Reading the interface of a minibinder against a Capnocytophaga DUF4359 protein

The target, a DUF4359 domain-containing protein from Capnocytophaga: MKSLFLILFFSLYNLCFSQLSTAMQWEKLYRGSIDSVIVVSSSGYTKETSPNIEGFPEEQIVETIKKIHYNKGVKLLNALQQKKSFNEAYPLVNDVCDTFYFYRNGQQKMTLIFIFSTKAVTIYRGDDLIFAGSATPFLQKKIGKTLGYNFRKIERLNR

The starting minibinder, 91 residues long: MTQLEEVRAKKDELAPTREKVEESIAKLEQAIEADKEAGREPDPENVAELAILRFRNRVQNMFWDALVALEEMLEREERIARGEEPPEEAA

Here is the predicted structure of the unmutated complex.
């Protein structure tokens, strides 16, 4: 039973996940000021629960909506302006996400959607998708600080 | 399979699931409204299930919108590669 299990696992993984390569449309990225950031998050990035919405899990996934402290919101926005935040590999996987809405004067200026399980990110300017890819460890750390999570601890417990 | 074919296949996979979730949401909304019109408290099991399905539907819709945008981008890239559209110079 040497490598048959690994070959089967690798084959199943490839059947479940496709990836795309896109480039950031840097010219469309919002670079102005913001005055508030709202995040809509699933609960359950703990060792006792991992979010899973395929089917109807026994534990309910609870959305939380919270205002992000201005300092953290600006630091996250600044990170999104850096090339080192991104890889150009976007997993085609639907999973729970954290959605960050960036506002100025009541107008939504940018949206960041982050999927913890795959590290996938999408960025919208208004209705325009300007990036689909994945977060590097640099951006993951910034997102974790913004949410108050230690993603390294969570990832260790899920292994 | 091309990247465009992969996106289209993922859309086809998702479409019936989205429709089923939206149909279930509509049925729960109708049941909850009927309880309220009759002066009854809505069934708490229906209220809880509706919240779960609305969350699931929102995640599905965000993924769907990304797939549509990616499909449009890849279709344009194919037209450019065939010489049917000039590359647009980004500012």
């Amino acid at each position: 039973m040497k490598s048959l299990f690994l070959i089967l696992f690798f084959s199943l993984y490839n059947l479940c996940f496709s990836q795309l390569s896109t480039a950031m449309q840097w010219e469309k990225l919002y670079r102005g000021s913001i005055d508030s950031v709202i995040v809509v998050s699933s609960s359950g990035y703990t060792k006792e629960t991992s979010p899973n919405i395929e089917g109807f899990p026994e534990e309910q996934i609870v959305e939380t909506i919270k205002k992000i402290h201005y300092n953290k919101g600006v630091k996250l926005l600044n990170a999104l302006q850096q090339k080192k935040s991104f890889n150009e590999a976007y997993p085609l996987v639907n999973d729970v996400c954290d959605t960050f809405y960036f506002y100025r004067n009541g107008q939504q200026k940018m949206t960041l959607i982050f999927i913890f399980s795959t590290k996938a990110v999408t960025i919208y300017r208004g209705d325009d998708l300007i990036f689909a890819g994945s977060a590097t460890p640099f951006l993951q750390k910034k997102i974790g600080k913004t949410l108050g999570y230690n993603f390294r601890k969570i990832e260790r417990l899920n292994r | 399979m091309t990247q465009l074919e992969e996106v289209r296949a993922k859309k086809d996979e998702l479409a019936p699931t989205r429709e089923k979730v939206e149909e279930s949401i509509a049925k729960l909304e109708q049941a909850i409204e009927a309880d309220k019109e009759a002066g009854r408290e809505p069934d708490p099991e229906n209220v809880a299930e509706l919240a779960i399905l609305r969350f699931r539907n929102r995640v599905q819709n965000m993924f769907w919108d990304a797939l549509v945008a990616l499909e449009e981008m890849l279709e344009r890239e194919e037209r450019i590669a065939r010489g049917e559209e000039p590359p647009e110079e980004a500012a």

The site spans target strands bearing Ser42, Ile61, Glu63, Tyr124 and Leu129, and loops bearing Leu20 and the stretch from Tyr90 to Cys97. The binder lays its second helix across this surface, while its first helix meets target Leu20 and Leu92. All structures and binding effects here are computed estimates that only experiments could confirm. Each variant is built on the best design so far and compared with it.

Q: What happens with Ala91Leu, in the loop that ends the binder?

A: The calculation is indifferent, so the starting design stays. Neither side chain keeps a lasting contact with the target, which leaves the extra hydrophobic surface with no evident use.

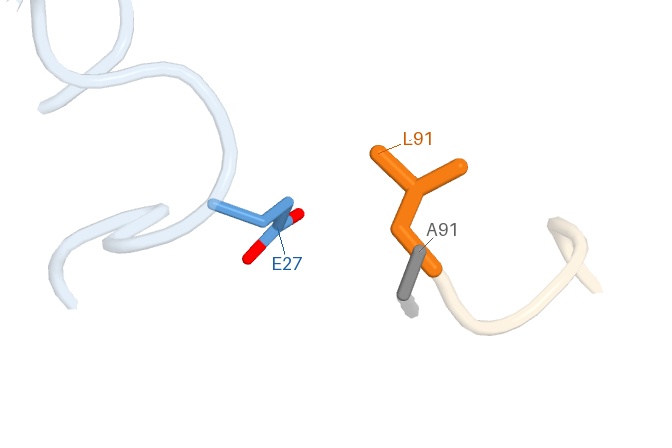
Ala91Leu is shown with target Glu27, with the old side chain in gray, the new one in orange and the target residue in blue. In every panel, a dashed line is a polar contact in that particular model; the text counts only contacts that most of the models share.

Q: How does the binder fare with Gln3Ser in the first helix and Gln60His in the second?

A: This pair is disfavored. Binder Gln3 rests against target Leu20 and hydrogen-bonds to the Ser21 backbone, whereas binder Gln60 only grazes target Asn94. Serine may be too short to do glutamine's job, but the variant cannot be placed reliably, and either replacement could be responsible.

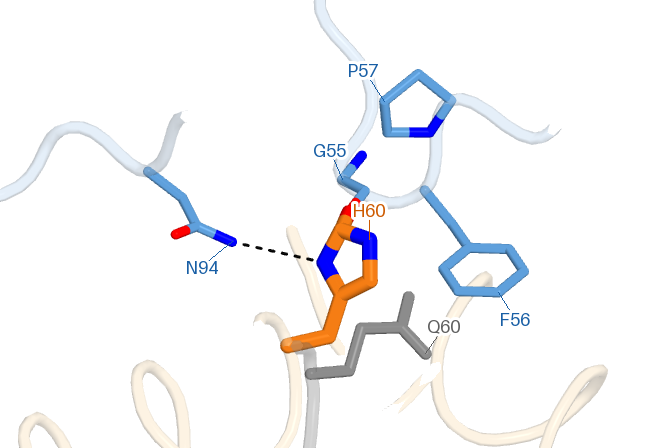
Gln60His is shown with target Phe56, Pro57 and Asn94.

Q: What about Ala66Val with Ala69Lys, both in the second helix?

A: The calculation favors them, and both are carried forward. Binder Ala66 offers a backbone hydrogen bond to target Tyr124, while valine nestles among Tyr90, Thr122 and Tyr124. Binder Lys69 keeps the contact with target Leu129 and adds a hydrogen bond to the Asp127 backbone. The binder shifts, and its Met62 leaves target Ile113. Larger side chains plausibly fill space that alanine leaves open, though their contributions cannot be separated.

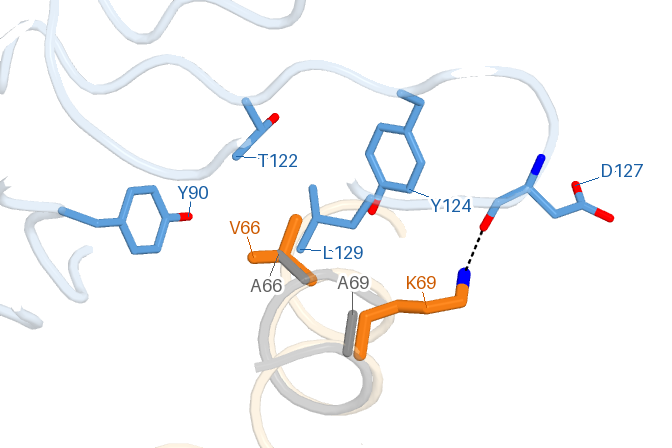
Ala66Val and Ala69Lys appear with target Tyr90, Thr122, Tyr124, Asp127 and Leu129.

Q: What follows from Val7Thr in the first helix and Asp65Ile in the second?

A: The variant is strongly disfavored, and its position on the target is uncertain. Threonine puts a hydroxyl where binder Val7 meets hydrophobic target Leu20, and isoleucine cannot reproduce the hydrogen bond from binder Asp65 to target Tyr124. Either mismatch could matter.

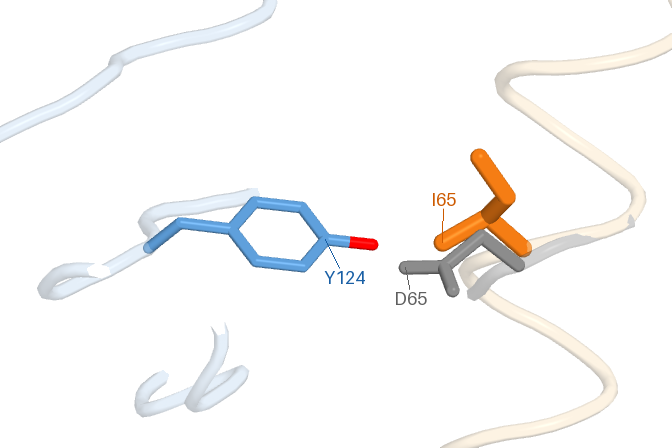
Asp65Ile is shown with target Tyr124, with the variant laid onto the earlier design's pose.

Q: What does Val59Leu do in the second helix?

A: It is strongly favored by the calculation and joins the best design so far. Valine only brushes the target loop from Asn94 to Cys97. Leucine, one carbon longer, settles against target Val96, and a backbone hydrogen bond forms with Asn94. Elsewhere, binder Arg56 gains a salt bridge to target Glu48, and binder Met62 regains target Ile113. The added reach seems to seat the helix more snugly.

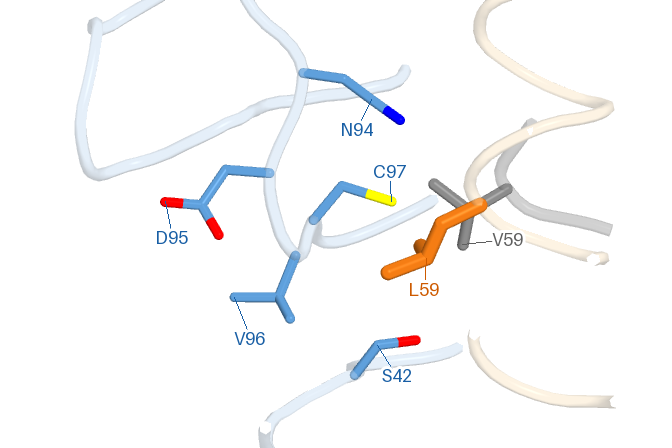
Val59Leu appears with target Ser42 and Asn94 through Cys97.

Q: How is Ile52Arg received, earlier in the same helix?

A: It makes no real difference and is not kept. Both side chains lie against target Ile61, arginine presumably through its hydrocarbon stem. The salt bridge from binder Arg56 to target Glu48 disappears without evident cost.

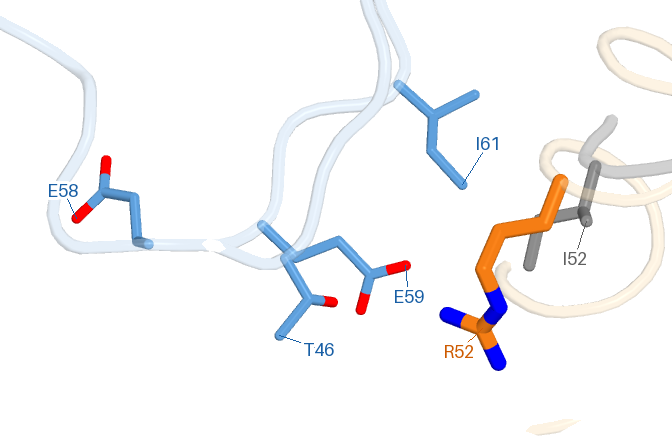
Ile52Arg is shown with target Thr46, Glu58, Glu59 and Ile61.

Q: What if the second helix takes Arg58Asn and Asp65Pro?

A: The calculation strongly disfavors this combination. Asparagine gives up the salt bridge to target Glu63, and proline loses the hydrogen bond to target Tyr124. Binder Arg56 and Lys69 also release target Glu48 and Asp127, respectively. Proline lacks the backbone amide hydrogen that a helix uses, so distortion may add to these losses, but neither replacement is tested alone.

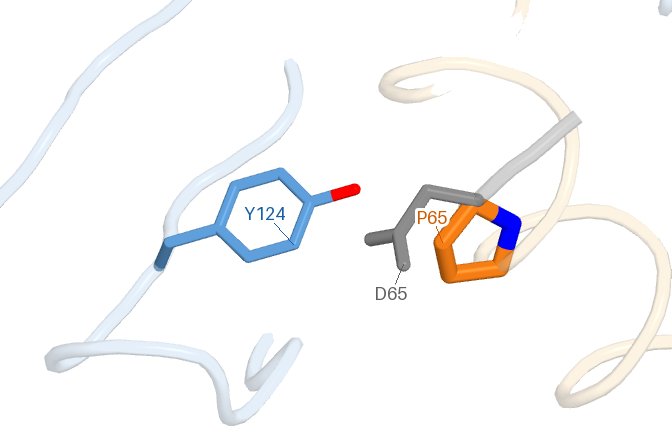
Asp65Pro is drawn with target Tyr124.

Q: What comes of Phe55Ile, where the second helix faces the target's strands?

A: Isoleucine is favored and carried forward. Phenylalanine touches target Ser42, Ile61, Glu63 and Val96, while isoleucine lies along the consecutive Ile61, Val62 and Glu63. A compact, branched side chain may fit this strand better than a ring does.

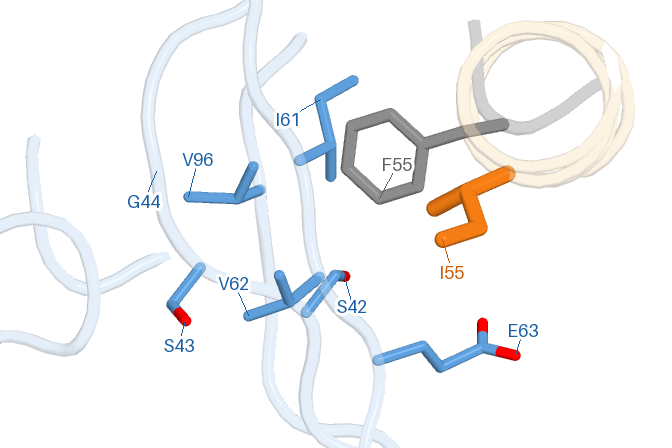
Phe55Ile appears with target Ser42, Ile61, Val62, Glu63 and Val96.

Q: How does Ile52Thr compare?

A: It comes out about level, so isoleucine stays. Binder Ile52 now touches target Glu59, whereas threonine meets target Gln60 and Ile61 and hydrogen-bonds to the latter's backbone. A new hydrogen bond need not bring a gain, perhaps because its partners must first give up water.

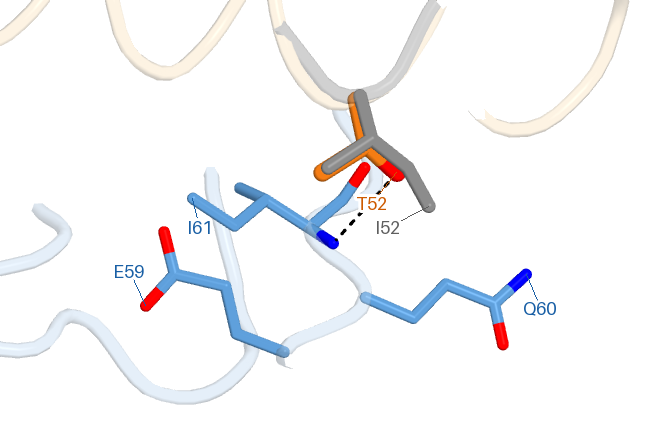
Ile52Thr is shown with target Glu59, Gln60 and Ile61.

Q: What is the effect of Glu6Ser in the first helix with Arg56Phe in the second?

A: The calculation has no clear preference, and neither is adopted. Serine loses the hydrogen bond to target Ser18. Phenylalanine trades salt bridges with target Glu48 and Glu59 for nonpolar contact with target Phe56, Pro57 and Ile61, while binder Lys20 gains a salt bridge to target Glu54. Gains and losses may cancel.

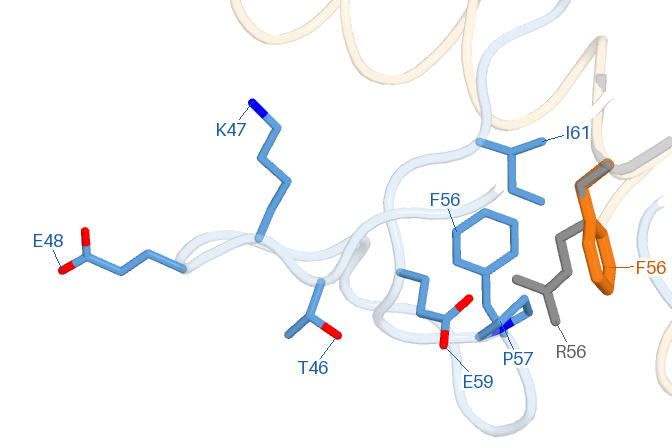
Arg56Phe appears with target Glu48, Phe56, Pro57, Glu59 and Ile61.

Q: Where do Phe63Thr and Leu70Phe, both in the second helix, leave the design?

A: Together they are strongly disfavored. Binder Phe63 covers target Leu92, Val93 and Asn94, a loop that threonine scarcely reaches. The new ring at binder position 70 picks up target Ser21, Thr22 and Ala132 but leaves Leu129. The binder moves, and its Gln3, Lys10 and Leu59 lose hydrogen bonds. A hollow at one position, crowding at the other, or both could explain this.

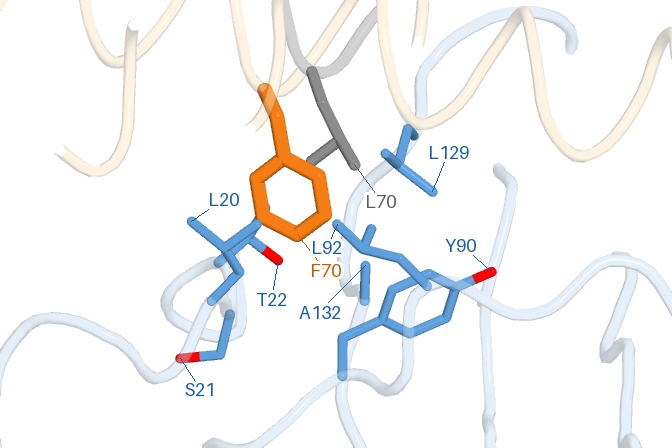
Leu70Phe is shown with target Leu20, Thr22, Tyr90, Leu129 and Ala132.

Q: What does the calculation make of Leu59Tyr?

A: It disfavors tyrosine. The new side chain hydrogen-bonds to target Ser42 and Glu63 and touches Ile61 and Cys97, but leucine's contact with target Val96 is gone, and binder Ile55 loses target Val62. Taken with the valine result, this suggests that a close aliphatic fit against Val96 matters more than extra contacts.

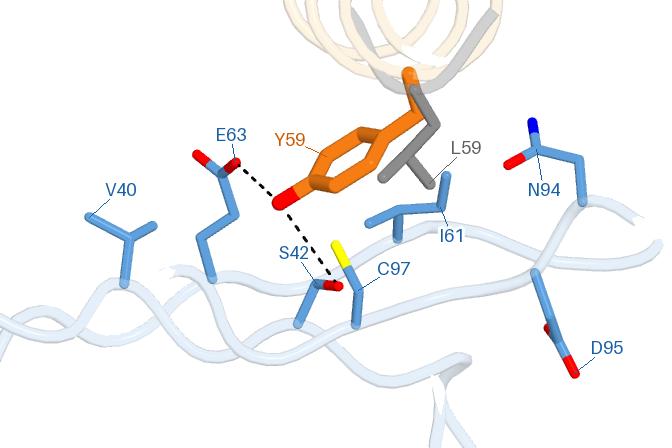
Leu59Tyr appears with target Ser42, Ile61, Glu63, Asn94 and Cys97.

Q: What happens when Glu6Lys reverses a charge in the first helix?

A: The result is essentially unchanged, and glutamate stays. Lysine exchanges the hydrogen bond to target Ser18 for one to the Gln19 backbone and leans on target Leu20. This position appears to accept either charge.

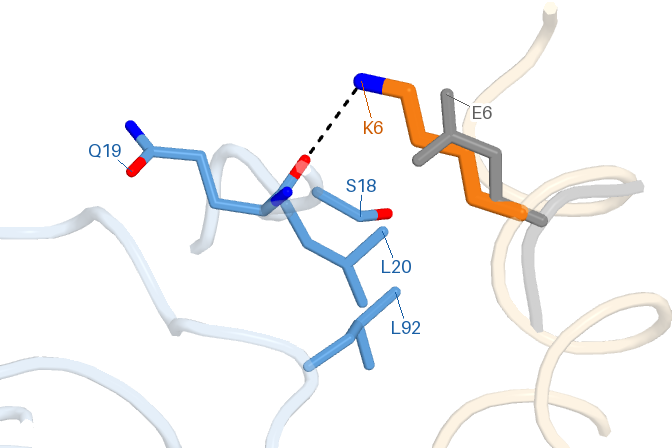
Glu6Lys is drawn with target Ser18, Gln19, Leu20 and Leu92.

Q: And Leu70Lys, in the second helix?

A: This replacement is disfavored by the calculation. Lysine retains target Leu20 and hydrogen-bonds to Thr22 and the Ser21 backbone, but abandons Tyr90 and Leu129. Binder Val66 also loses target Tyr124. The polar bonds probably fail to repay the lost hydrophobic contact.

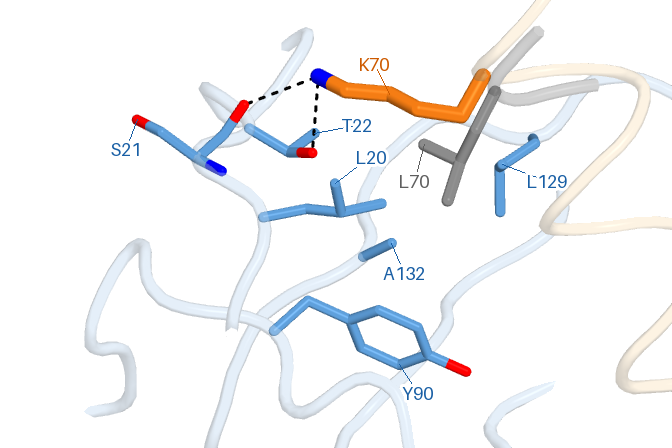
Leu70Lys is shown with target Leu20, Ser21, Thr22, Tyr90 and Leu129.

Q: How does Ile52Arg do when combined with Lys69Leu?

A: The pair is disfavored. Arginine gives up target Glu59 and only skims Ile61. Leucine touches target Thr22 and Leu129 but loses the hydrogen bond to the Asp127 backbone, and the binder's first helix sheds some contact with target Leu20 and Ser21. Suspicion falls on Lys69Leu because Ile52Arg alone is neutral, although that comparison comes before Phe55Ile.

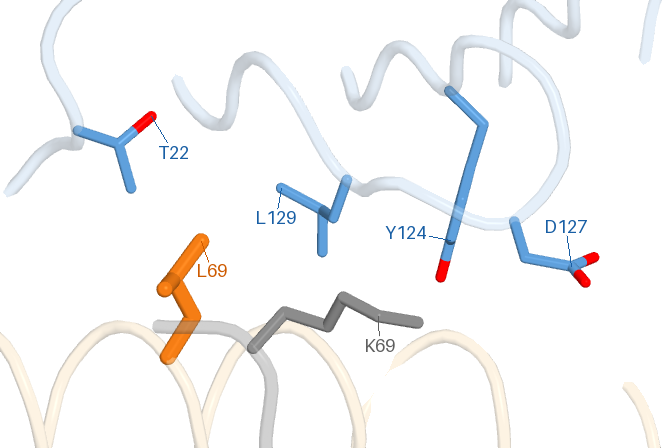
Lys69Leu appears with target Thr22, Tyr124, Asp127 and Leu129.

Q: What results from enlarging two side chains through Ile55Trp and Asp65Glu?

A: The calculation disfavors the variant. Tryptophan hydrogen-bonds to the target Ser42 backbone and reaches Val96, but leaves Ile61 and Val62. Glutamate keeps aspartate's charge yet loses the hydrogen bond to target Tyr124. Either side chain may be too large for its place.

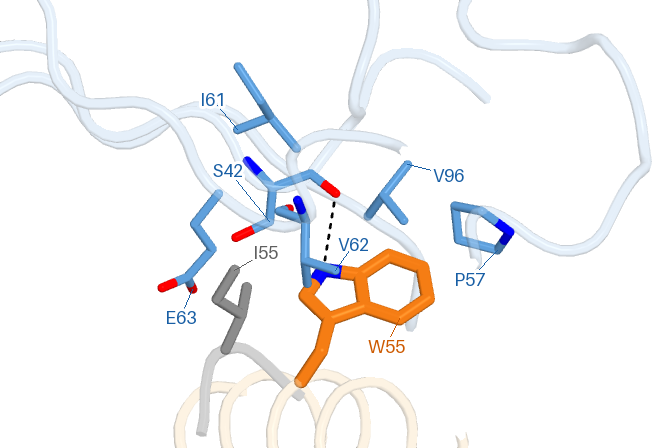
Ile55Trp is shown with target Ser42, Ile61, Val62, Glu63 and Val96.

Q: How does Val7Phe fare in the first helix?

A: Phenylalanine is disfavored. It touches target Leu92 as well as Leu20, but the binder shifts. Its Gln3 loses target Leu20 and Ser21, and its Lys10 loses a hydrogen bond to the target Leu92 backbone. The ring seems to gain contact at its neighbors' expense.

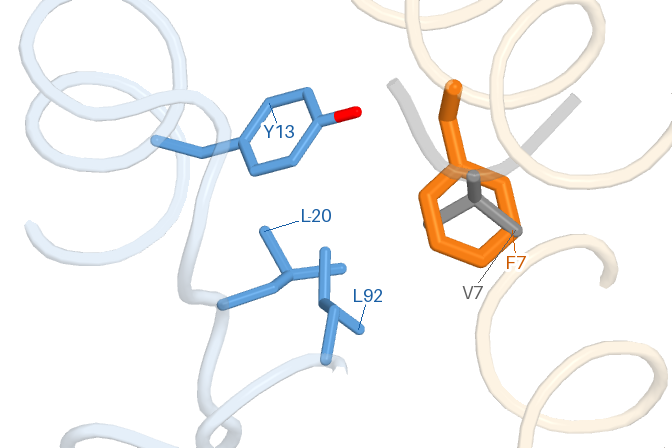
Val7Phe appears with target Tyr13, Leu20 and Leu92, with the old binder laid onto the new pose.

Q: What does Phe63Glu do?

A: It is strongly disfavored by the calculation. No dependable arrangement of the complex emerges, so glutamate's contacts are unknown. A charged group is probably a poor substitute for the ring lying across target Leu92, Val93 and Asn94.

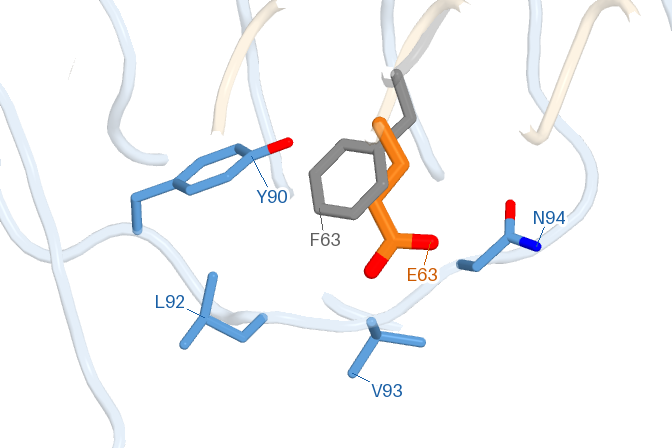
Phe63Glu is drawn with target Tyr90, Leu92, Val93 and Asn94.

The best design overall combines Phe55Ile, Val59Leu, Ala66Val and Ala69Lys. The calculation strongly favors it over the start and predicts its interface with confidence.

Its sequence: MTQLEEVRAKKDELAPTREKVEESIAKLEQAIEADKEAGREPDPENVAELAILRIRNRLQNMFWDVLVKLEEMLEREERIARGEEPPEEAA

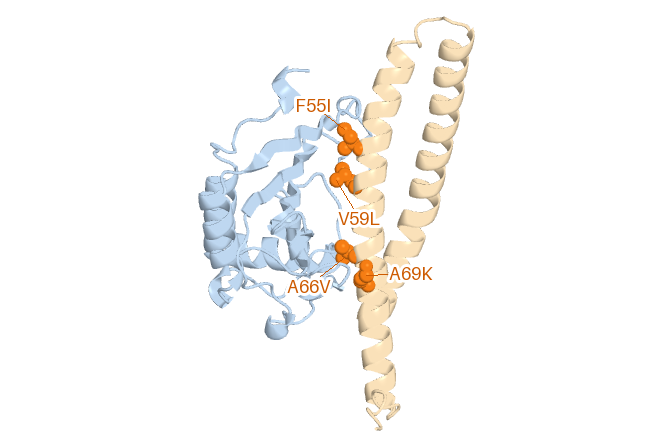
The whole final complex shows the target in pale blue and the binder in pale orange, with side chains that differ from the start as orange spheres.

Against this target, the predictions favor a hydrophobic stripe of well-sized side chains along the binder's second helix. Single replacements support Ile55 against the target strand from Ile61 to Glu63, Leu59 against target Val96, Phe63 over target Leu92 to Asn94, and Leu70 among target Leu20, Tyr90 and Leu129. On the binder's first helix, compact Val7 is preferred beside target Leu20.

Support for the surrounding positions comes only from paired replacements. It points to binder Val66 among the target's Tyr90 and Tyr124, a salt bridge from binder Arg58 to target Glu63, and hydrogen bonds from binder Gln3, Asp65 and Lys69 to target Ser21, Tyr124 and Asp127, respectively. Binder positions 6, 52 and 91, and perhaps 56, tolerate the alternatives tried.

The predictions argue against aromatic bulk at binder positions 7, 55 and 59, glutamate at 63, lysine at 70, and probably proline within the helix. They favor side chains that fit their own patch while leaving their neighbors' contacts intact.